# Substitutions in a minibinder against ribosomal protein uS7c

The target was small ribosomal subunit protein uS7c from Viridiplantae.

Target sequence: MNPFLNRLSNPNEDRLIEKLINLFMTSGKKAKSRAILYKVLLNLPVSVTSAVENVKPILEVRKVRIGGKTYEVPALLKAQRQETMAIRWIVQSAIQERKRHNTITRCLITEIVNASQRKGHARKKREDLHRKAEDNRAFLHYRWW

Starting binder sequence: MEEEKRDLKEFIEHLKKQANEDERKRLEKLERELEEVGDDEEKLEQVMEKLDGMIRKLAERQQ

Structure prediction before any mutation:
């Protein structure tokens, strides 16, 4: 069985793959972006699901203004936004890591594999965001949502 | 454009290994359409849309 087609048989994996393709897509170059992503998926040894699960954040901070001061208050993220942020971080990190010596295909594969192992630049973005939310735990009582 | 077309040709050949007779004939037609695209981005998008539809039908059949 083709590993690529097997991924599409899993509804959650298929949904996340479409989200990945859409978020990787640049304006006016849909076919080019899809070709790159199909090549990535053919050579990917891990599920997109595992990578997303290990990178998606639970918390963010939102700015709240009280008495002329602005506070960054921890807030829970909705599930859909958690996924979107994770996938965006994976894509952005792969693009940023692309150098003269690496293709975008290899950078995407590396970042997704690292993400599935709780490593890599996208995982670090999650860790930093959670650390910031935890550092601002004292401001939870300013939450209006 | 030539790199994308080469990559897509390789991908289509890979899919043909999993295809039944009707699916293979459609993939071969799509491969010929891909060769005729030249530098026309609109034609490439049309080929890609057809390919995406074929991929989804193949995935559904294998369930």
């Amino acid at each position: 069985m083709n590993p690529f087609l097997n991924r599409l048989s899993n509804p959650n994996e298929d949904r996340l793959i479409e989200k990945l393709i859409n978020l990787f897509m640049t304006s006016g170059k849909k076919a080019k972006s899809r070709a790159i992503l199909y090549k990535v998926l053919l050579n990917l040894p891990v599920s997109v699901t595992s990578a997303v699960e290990n990178v998606k954040p639970i918390l963010e901070v939102r700015k709240v203004r009280i008495g002329g001061k602005t506070y960054e208050v921890p807030a829970l993220l909705k599930a859909q936004r958690q996924e979107t942020m994770a996938i965006r971080w994976i894509v952005q990190s792969a693009i940023q890591e692309r150098k003269r010596h690496n293709t975008i295909t290899r950078c995407l594969i590396t970042e997704i594999v690292n993400a599935s192992q709780r490593k890599g630049h996208a995982r670090k973005k999650r860790e930093d965001l959670h650390r910031k939310a935890e550092d601002n735990r004292a401001f939870l009582h300013y939450r209006w949502w | 454009m030539e790199e994308e077309k080469r990559d897509l040709k390789e991908f289509i050949e890979h899919l043909k290994k999993q295809a039944n007779e009707d699916e293979r004939k459609r993939l071969e037609k799509l491969e010929r359409e891909l060769e005729e695209v030249g530098d026309d981005e609109e034609k490439l998008e049309q080929v890609m849309e057809k390919l995406d539809g074929m991929i989804r039908k193949l995935a559904e059949r294998q369930q």

Every structure here was modeled and every binding outcome predicted from an interface score, with nothing measured.

## 1. D52L

On helix 3 of the binder, D52 formed a salt bridge with target R34 and a hydrogen bond to target Y38. Replacing it with leucine was predicted to impair binding severely, so the starting design remained the baseline. The variant could not be placed reliably on the target, probably because leucine can supply neither polar interaction.

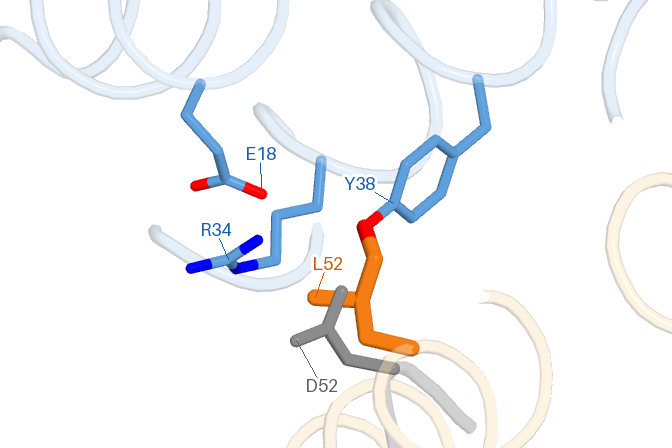
D52L beside target E18, R34 and Y38, with the old side chain gray, the new one orange and target residues blue. Each close-up shows one of several predicted models, with close polar atoms joined by dashes; a bond that most other predictions lack is treated as absent in the text.

## 2. Q18N and E45I

Binder Q18, on helix 1, lay against target M1, N2 and L5, while E45, on helix 3, hydrogen-bonded to the target backbone at K30 and A31. With asparagine and isoleucine in their places, the variant was a poorer predicted binder. Its placement was uncertain. Isoleucine cannot make glutamate's hydrogen bonds, but either substitution could have been responsible.

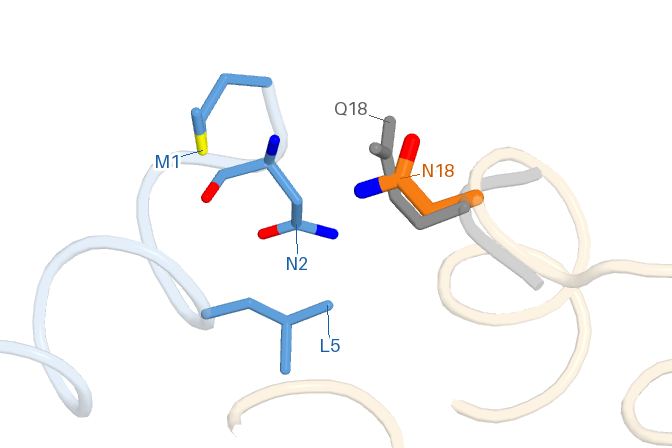
Q18N with target M1, N2 and L5.

## 3. E45K and Q62A

Lysine replaced binder E45 beside target K30 and A31, and alanine replaced Q62, which touched target L5 from the end of helix 3. The pair was inferior by the score and gave no dependable complex. Lysine may have been repelled by target K30 and K32, and alanine may have been too short to reach L5.

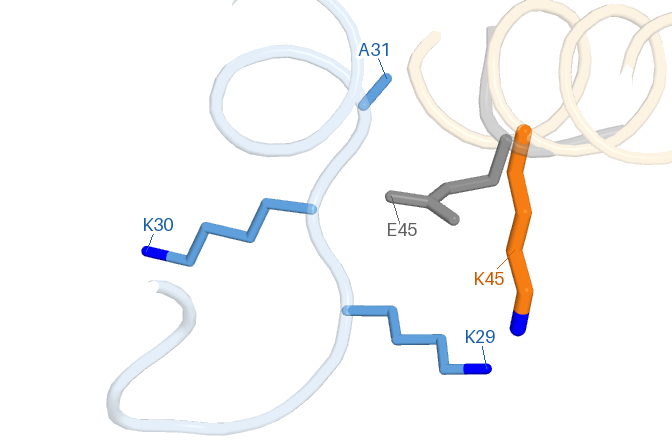
E45K with target K29, K30 and A31.

## 4. L44M

Binder L44, which rested on target A31 from helix 3, became methionine. This conservative substitution was predicted to impair binding. The modeled arrangement was too uncertain for contacts to explain why.

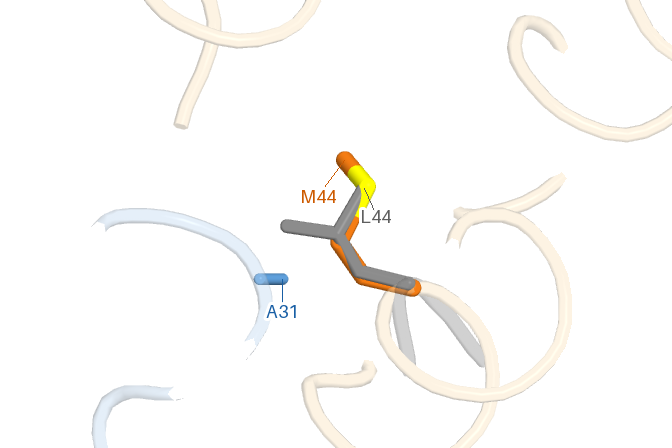
L44M beside target A31.

## 5. Q18S

Serine replaced binder Q18, shortening the side chain that met target M1, N2 and L5. The variant was a far better predicted binder and became the baseline.

S18 touched target N2 and hydrogen-bonded to it, and binder Q62 gained a hydrogen bond to the N2 backbone. Binder R56 and A59 lost packing against target E18 and L8, respectively. A small hydroxyl-bearing residue apparently let both helices engage N2, outweighing the lost packing.

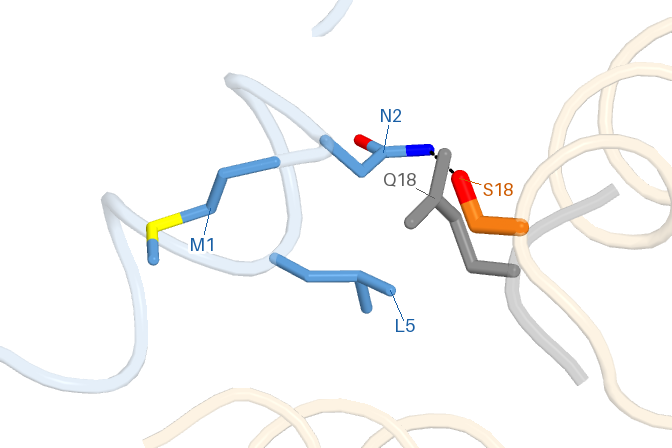
Q18S with target M1, N2 and L5.

## 6. E4R and D52R

Two acidic binder residues became arginine: E4 on helix 1, salt-bridged to target K32, and D52, the partner of target R34 and Y38. By the score, the result was far inferior.

The binder moved to a different pose, with R4 near target E53, K56, I58 and Q82, and R52 against target L76, L77 and K78. Positive charges facing K32 and R34 probably disfavored the original site, and the new contacts did not compensate.

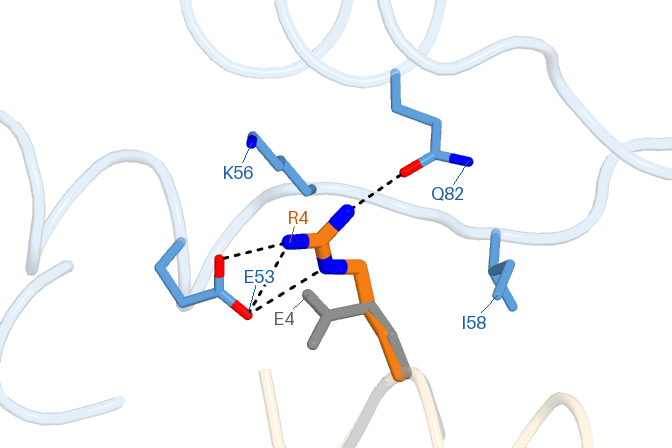
E4R with target E53, K56, I58 and Q82, the old binder superimposed on the new pose.

## 7. R56N and Q63M

Binder R56, on helix 3, formed salt bridges with target D14 and E18, and the terminal Q63 touched target S9. Changing them to asparagine and methionine was predicted to impair binding greatly. No reliable complex emerged. Removing the positive charge opposite two acidic residues was a plausible cause, though this was not tested alone.

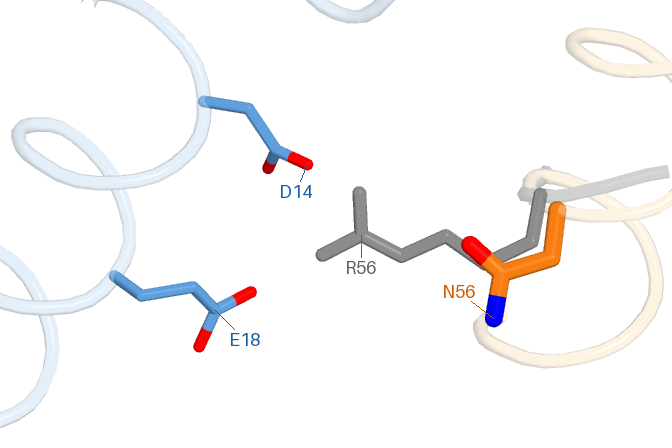
R56N with target D14 and E18, the variant superimposed on the earlier design's pose.

## 8. L15V and R56Y

Valine replaced binder L15, which contacted target L5 from helix 1, and tyrosine replaced R56 opposite target D14 and E18. This made a much poorer predicted binder, with no clear placement. Tyrosine, like asparagine, cannot preserve the salt bridges, although valine's shorter reach may also have mattered.

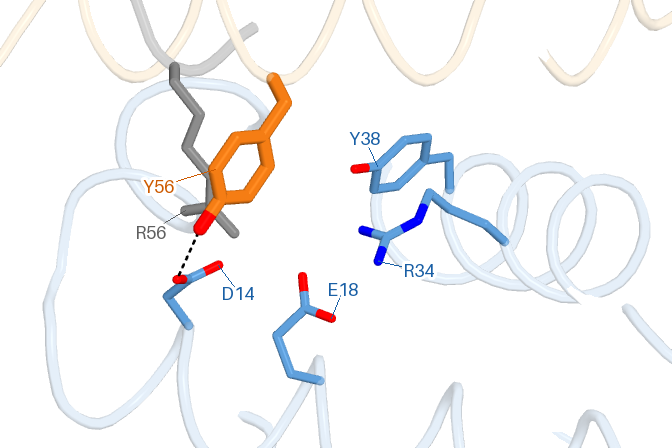
R56Y with target D14, E18, R34 and Y38.

## 9. H14N

On helix 1, binder H14 hydrogen-bonded to target N2 and lay against both N2 and L42. Substituting asparagine left predicted binding essentially unchanged, and the baseline kept histidine.

N14 retained the hydrogen bond without the packing. Binder A59 regained target L8, while S18 lost its packing on target N2 and Q62 its bond to that residue's backbone. The preserved hydrogen bond may have been enough at position 14.

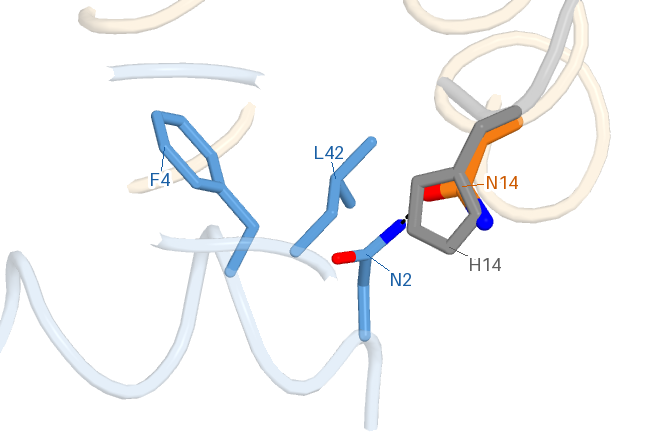
H14N with target N2, F4 and L42.

## 10. Q62M

Binder Q62 touched target M1, N2 and L5 and hydrogen-bonded to the N2 backbone. Methionine in its place was inferior by the score. M62 still met M1 and L5, and binder A59 picked up target L8, but M62 no longer engaged N2. This suggested that glutamine's amide offered something a nonpolar chain of similar length could not.

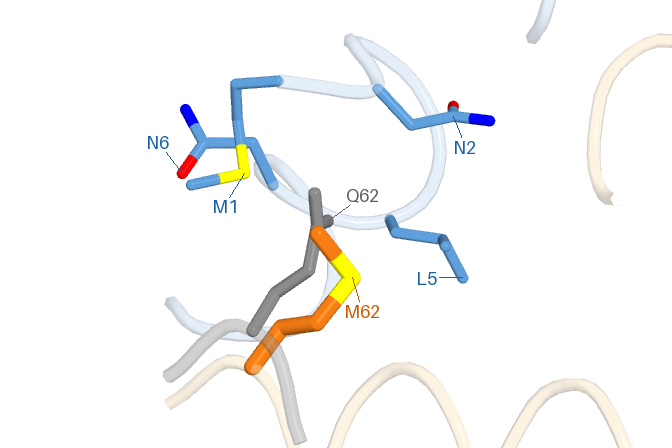
Q62M with target M1, N2, L5 and N6.

## 11. L44F and Q62M

The same substitution of binder Q62, beside target M1, N2 and L5, was combined with phenylalanine at L44, next to target A31. Together they were predicted to impair binding.

F44 reached target A31 and K32, and binder L51 and A59 gained target Y38 and L8, respectively. However, M62 touched only target M1, and binder H14 and S18 lost their hydrogen bonds to target N2. The added packing seemingly could not repay the loss of that polar network.

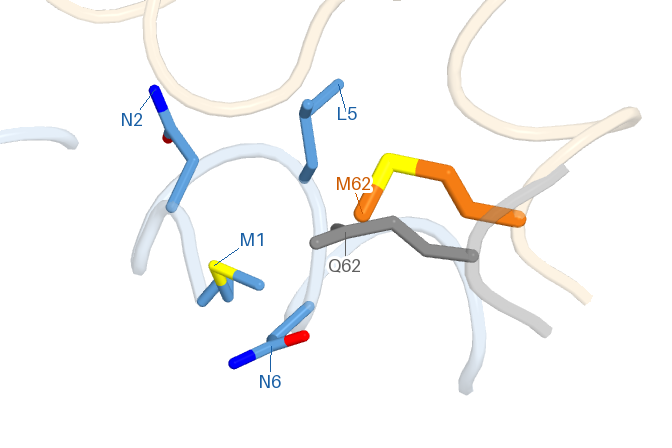
Q62M in the paired variant, with target M1, N2, L5 and N6.

## 12. D22E and E45W

Binder D22, on helix 2 and without a consistent target contact, became glutamate. E45, bonded to the target backbone at K30 and A31, became tryptophan. The variant was superior by the score, and both substitutions entered the baseline.

E22 also lacked a consistent contact, whereas W45 lay against target A31 and K32. Binder M48 and D52 gained packing on target A35 and Y38, respectively, though binder E4, L8 and L44 lost packing and R56 came near the like-charged target R34. The broad indole may have suited the nonpolar parts of alanine and lysine, but its effect was not separated from that of D22E.

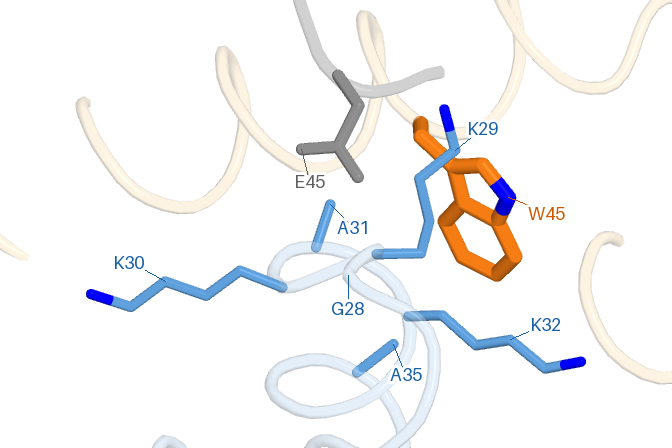
E45W with target G28, K29, K30, A31, K32 and A35.

## 13. E49M

Binder E49, on helix 3, only grazed target A31. The methionine variant was a far poorer predicted binder and could not be positioned with confidence. So faint a contact did not explain the loss, though the negative charge may have complemented this basic stretch of the target from a distance.

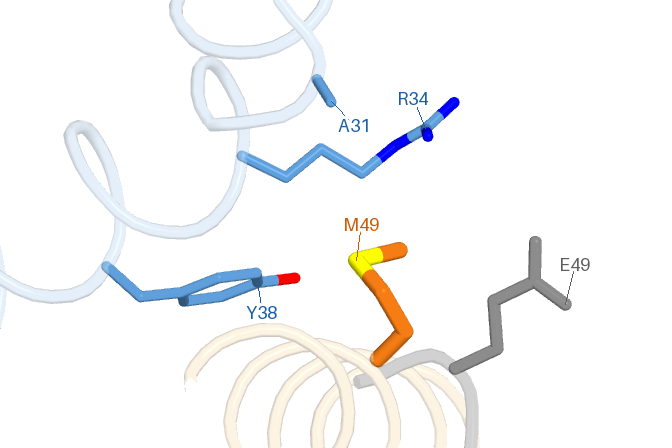
E49M with target A31, R34 and Y38.

## 14. E49S and Q62L

Serine replaced binder E49 near target A31, and leucine replaced Q62, which met target M1, L5 and the N2 backbone. Predicted binding was sharply impaired, and no trustworthy pose resulted. The pair removed both a negative charge and a hydrogen-bonding amide, and the earlier single substitutions suggested that either loss could hurt.

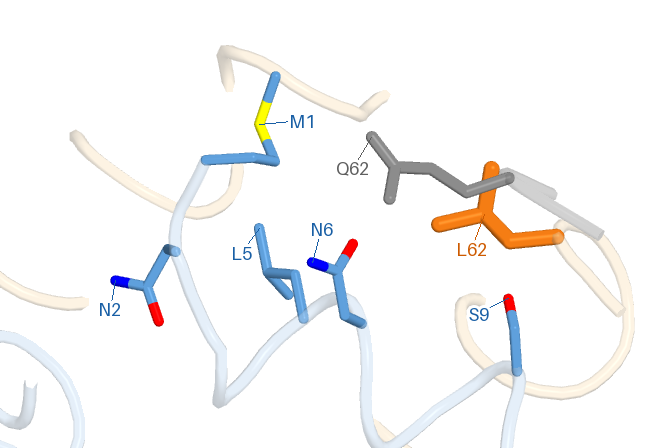
Q62L with target M1, N2, L5, N6 and S9.

## 15. F11M and A59Q

Binder F11, on helix 1, sat against target F4, Y38 and L42, while A59, on helix 3, touched target L8. With methionine at 11 and glutamine at 59, the variant was far inferior by the score. Its placement was unresolved. Flexible methionine may have fitted the hydrophobic patch poorly, or glutamine may have crowded a space suited to alanine.

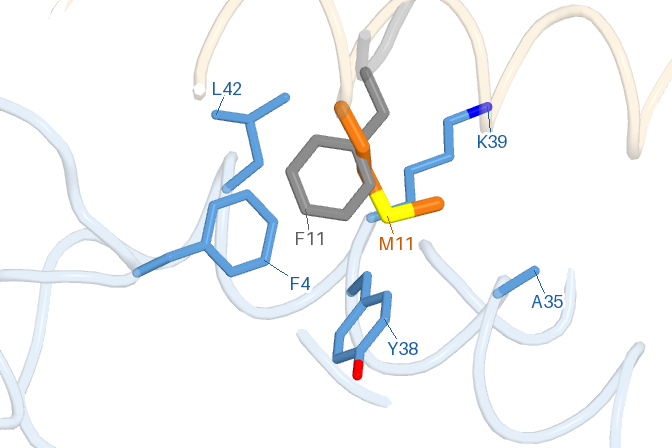
F11M with target F4, A35, Y38, K39 and L42.

## 16. L15S and W45R

Binder L15, by then only brushing target L5, became serine, and W45, against target A31 and K32, became arginine. The outcome was a much poorer predicted binder with no dependable pose. Arginine may have been repelled by the target's lysines, while serine removed nonpolar bulk and could have weakened helix 1.

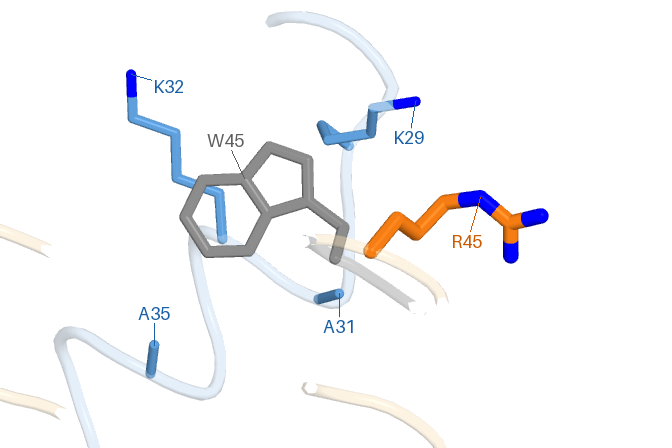
W45R with target K29, A31, K32 and A35, the variant overlaid on the earlier design's pose.

## 17. L8F and W45S

Phenylalanine replaced binder L8, in marginal contact with target A35 from helix 1, and serine replaced W45 beside target A31 and K32. The combination was predicted to impair binding heavily.

F8 reached target A31, A35 and Y38, but S45 made no lasting contact. Binder E4 and L44 regained packing, while D7, M48 and D52 lost it on target K39, A35 and Y38, respectively. The missing indole or displacement by the larger F8 could each have contributed.

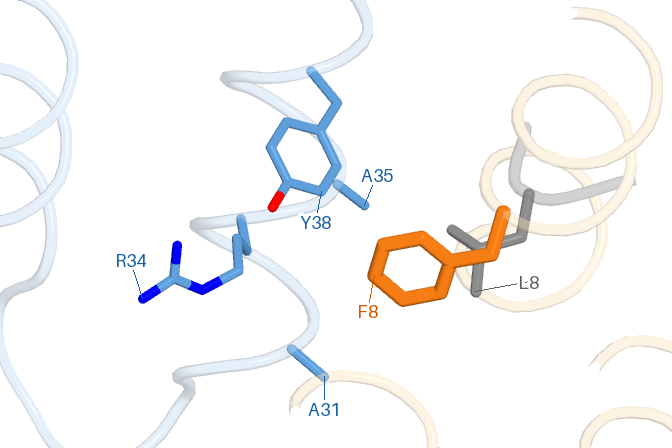
L8F with target A31, R34, A35 and Y38.

## 18. F11L and L58M

Leucine replaced binder F11 against target F4, Y38 and L42, and methionine replaced L58, which touched target L5 from helix 3. This pair was predicted to improve binding and became the baseline.

Both new residues kept their predecessors' partners. Binder E4, L8 and L15 gained packing on target K32, A35 and F4, respectively, while W45 lost target K32 and R56 lost a hydrogen bond to target Y38. Compact, branched leucine may have let helix 1 settle closer, though neither substitution could be credited alone.

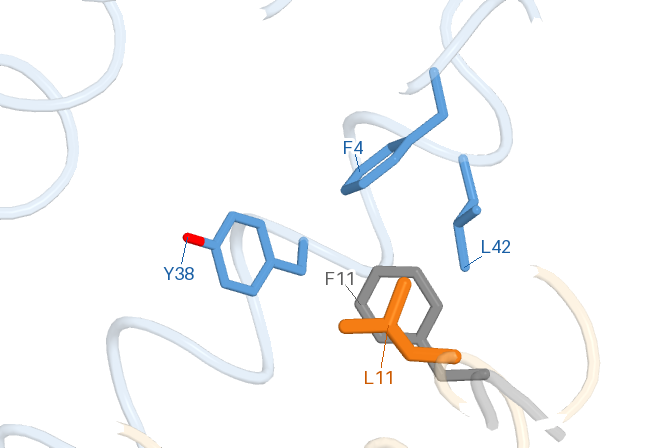
F11L with target F4, Y38 and L42.

## The final design

The best design carried F11L, Q18S, D22E, E45W and L58M. It was a far better predicted binder than the start, with a confidently modeled interface.

Final binder sequence: MEEEKRDLKELIEHLKKSANEEERKRLEKLERELEEVGDDEEKLWQVMEKLDGMIRKMAERQQ

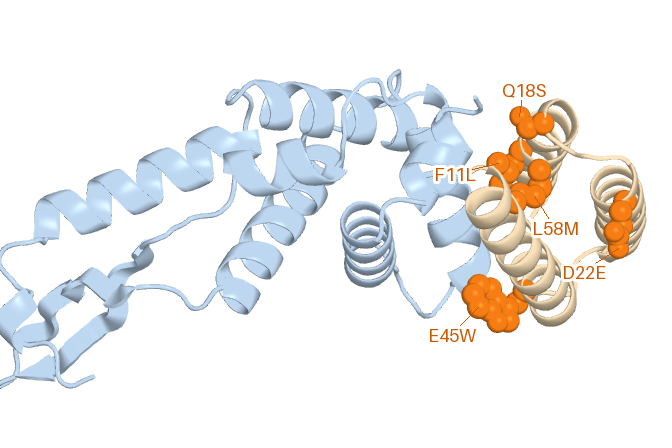
The final complex, with the target pale blue, the binder pale orange and side chains that differ from the start as orange spheres.

## What the predictions favored

Binder helices 1 and 3 carried the modeled interface. The predictions favored a nonpolar center, with binder L11, L15, M48, I55 and M58 covering target F4, L5, A35, Y38 and L42. Beside target A31, they favored leucine at 44 and, in a paired substitution, tryptophan at 45.

Around target N2, they favored hydrogen bonding from a small serine at binder position 18, histidine or asparagine at 14, and glutamine at 62. They also favored matched charges: binder D52 opposite target R34, a nearby glutamate at 49 and, on evidence from pairs only, R56 opposite target D14.

The clearest changes to avoid were nonpolar replacements of binder E49, D52 or Q62, and methionine at 44. Variants with positive charges at 4, 45 or 52, or smaller residues at 15, also fared poorly, though always alongside a second substitution.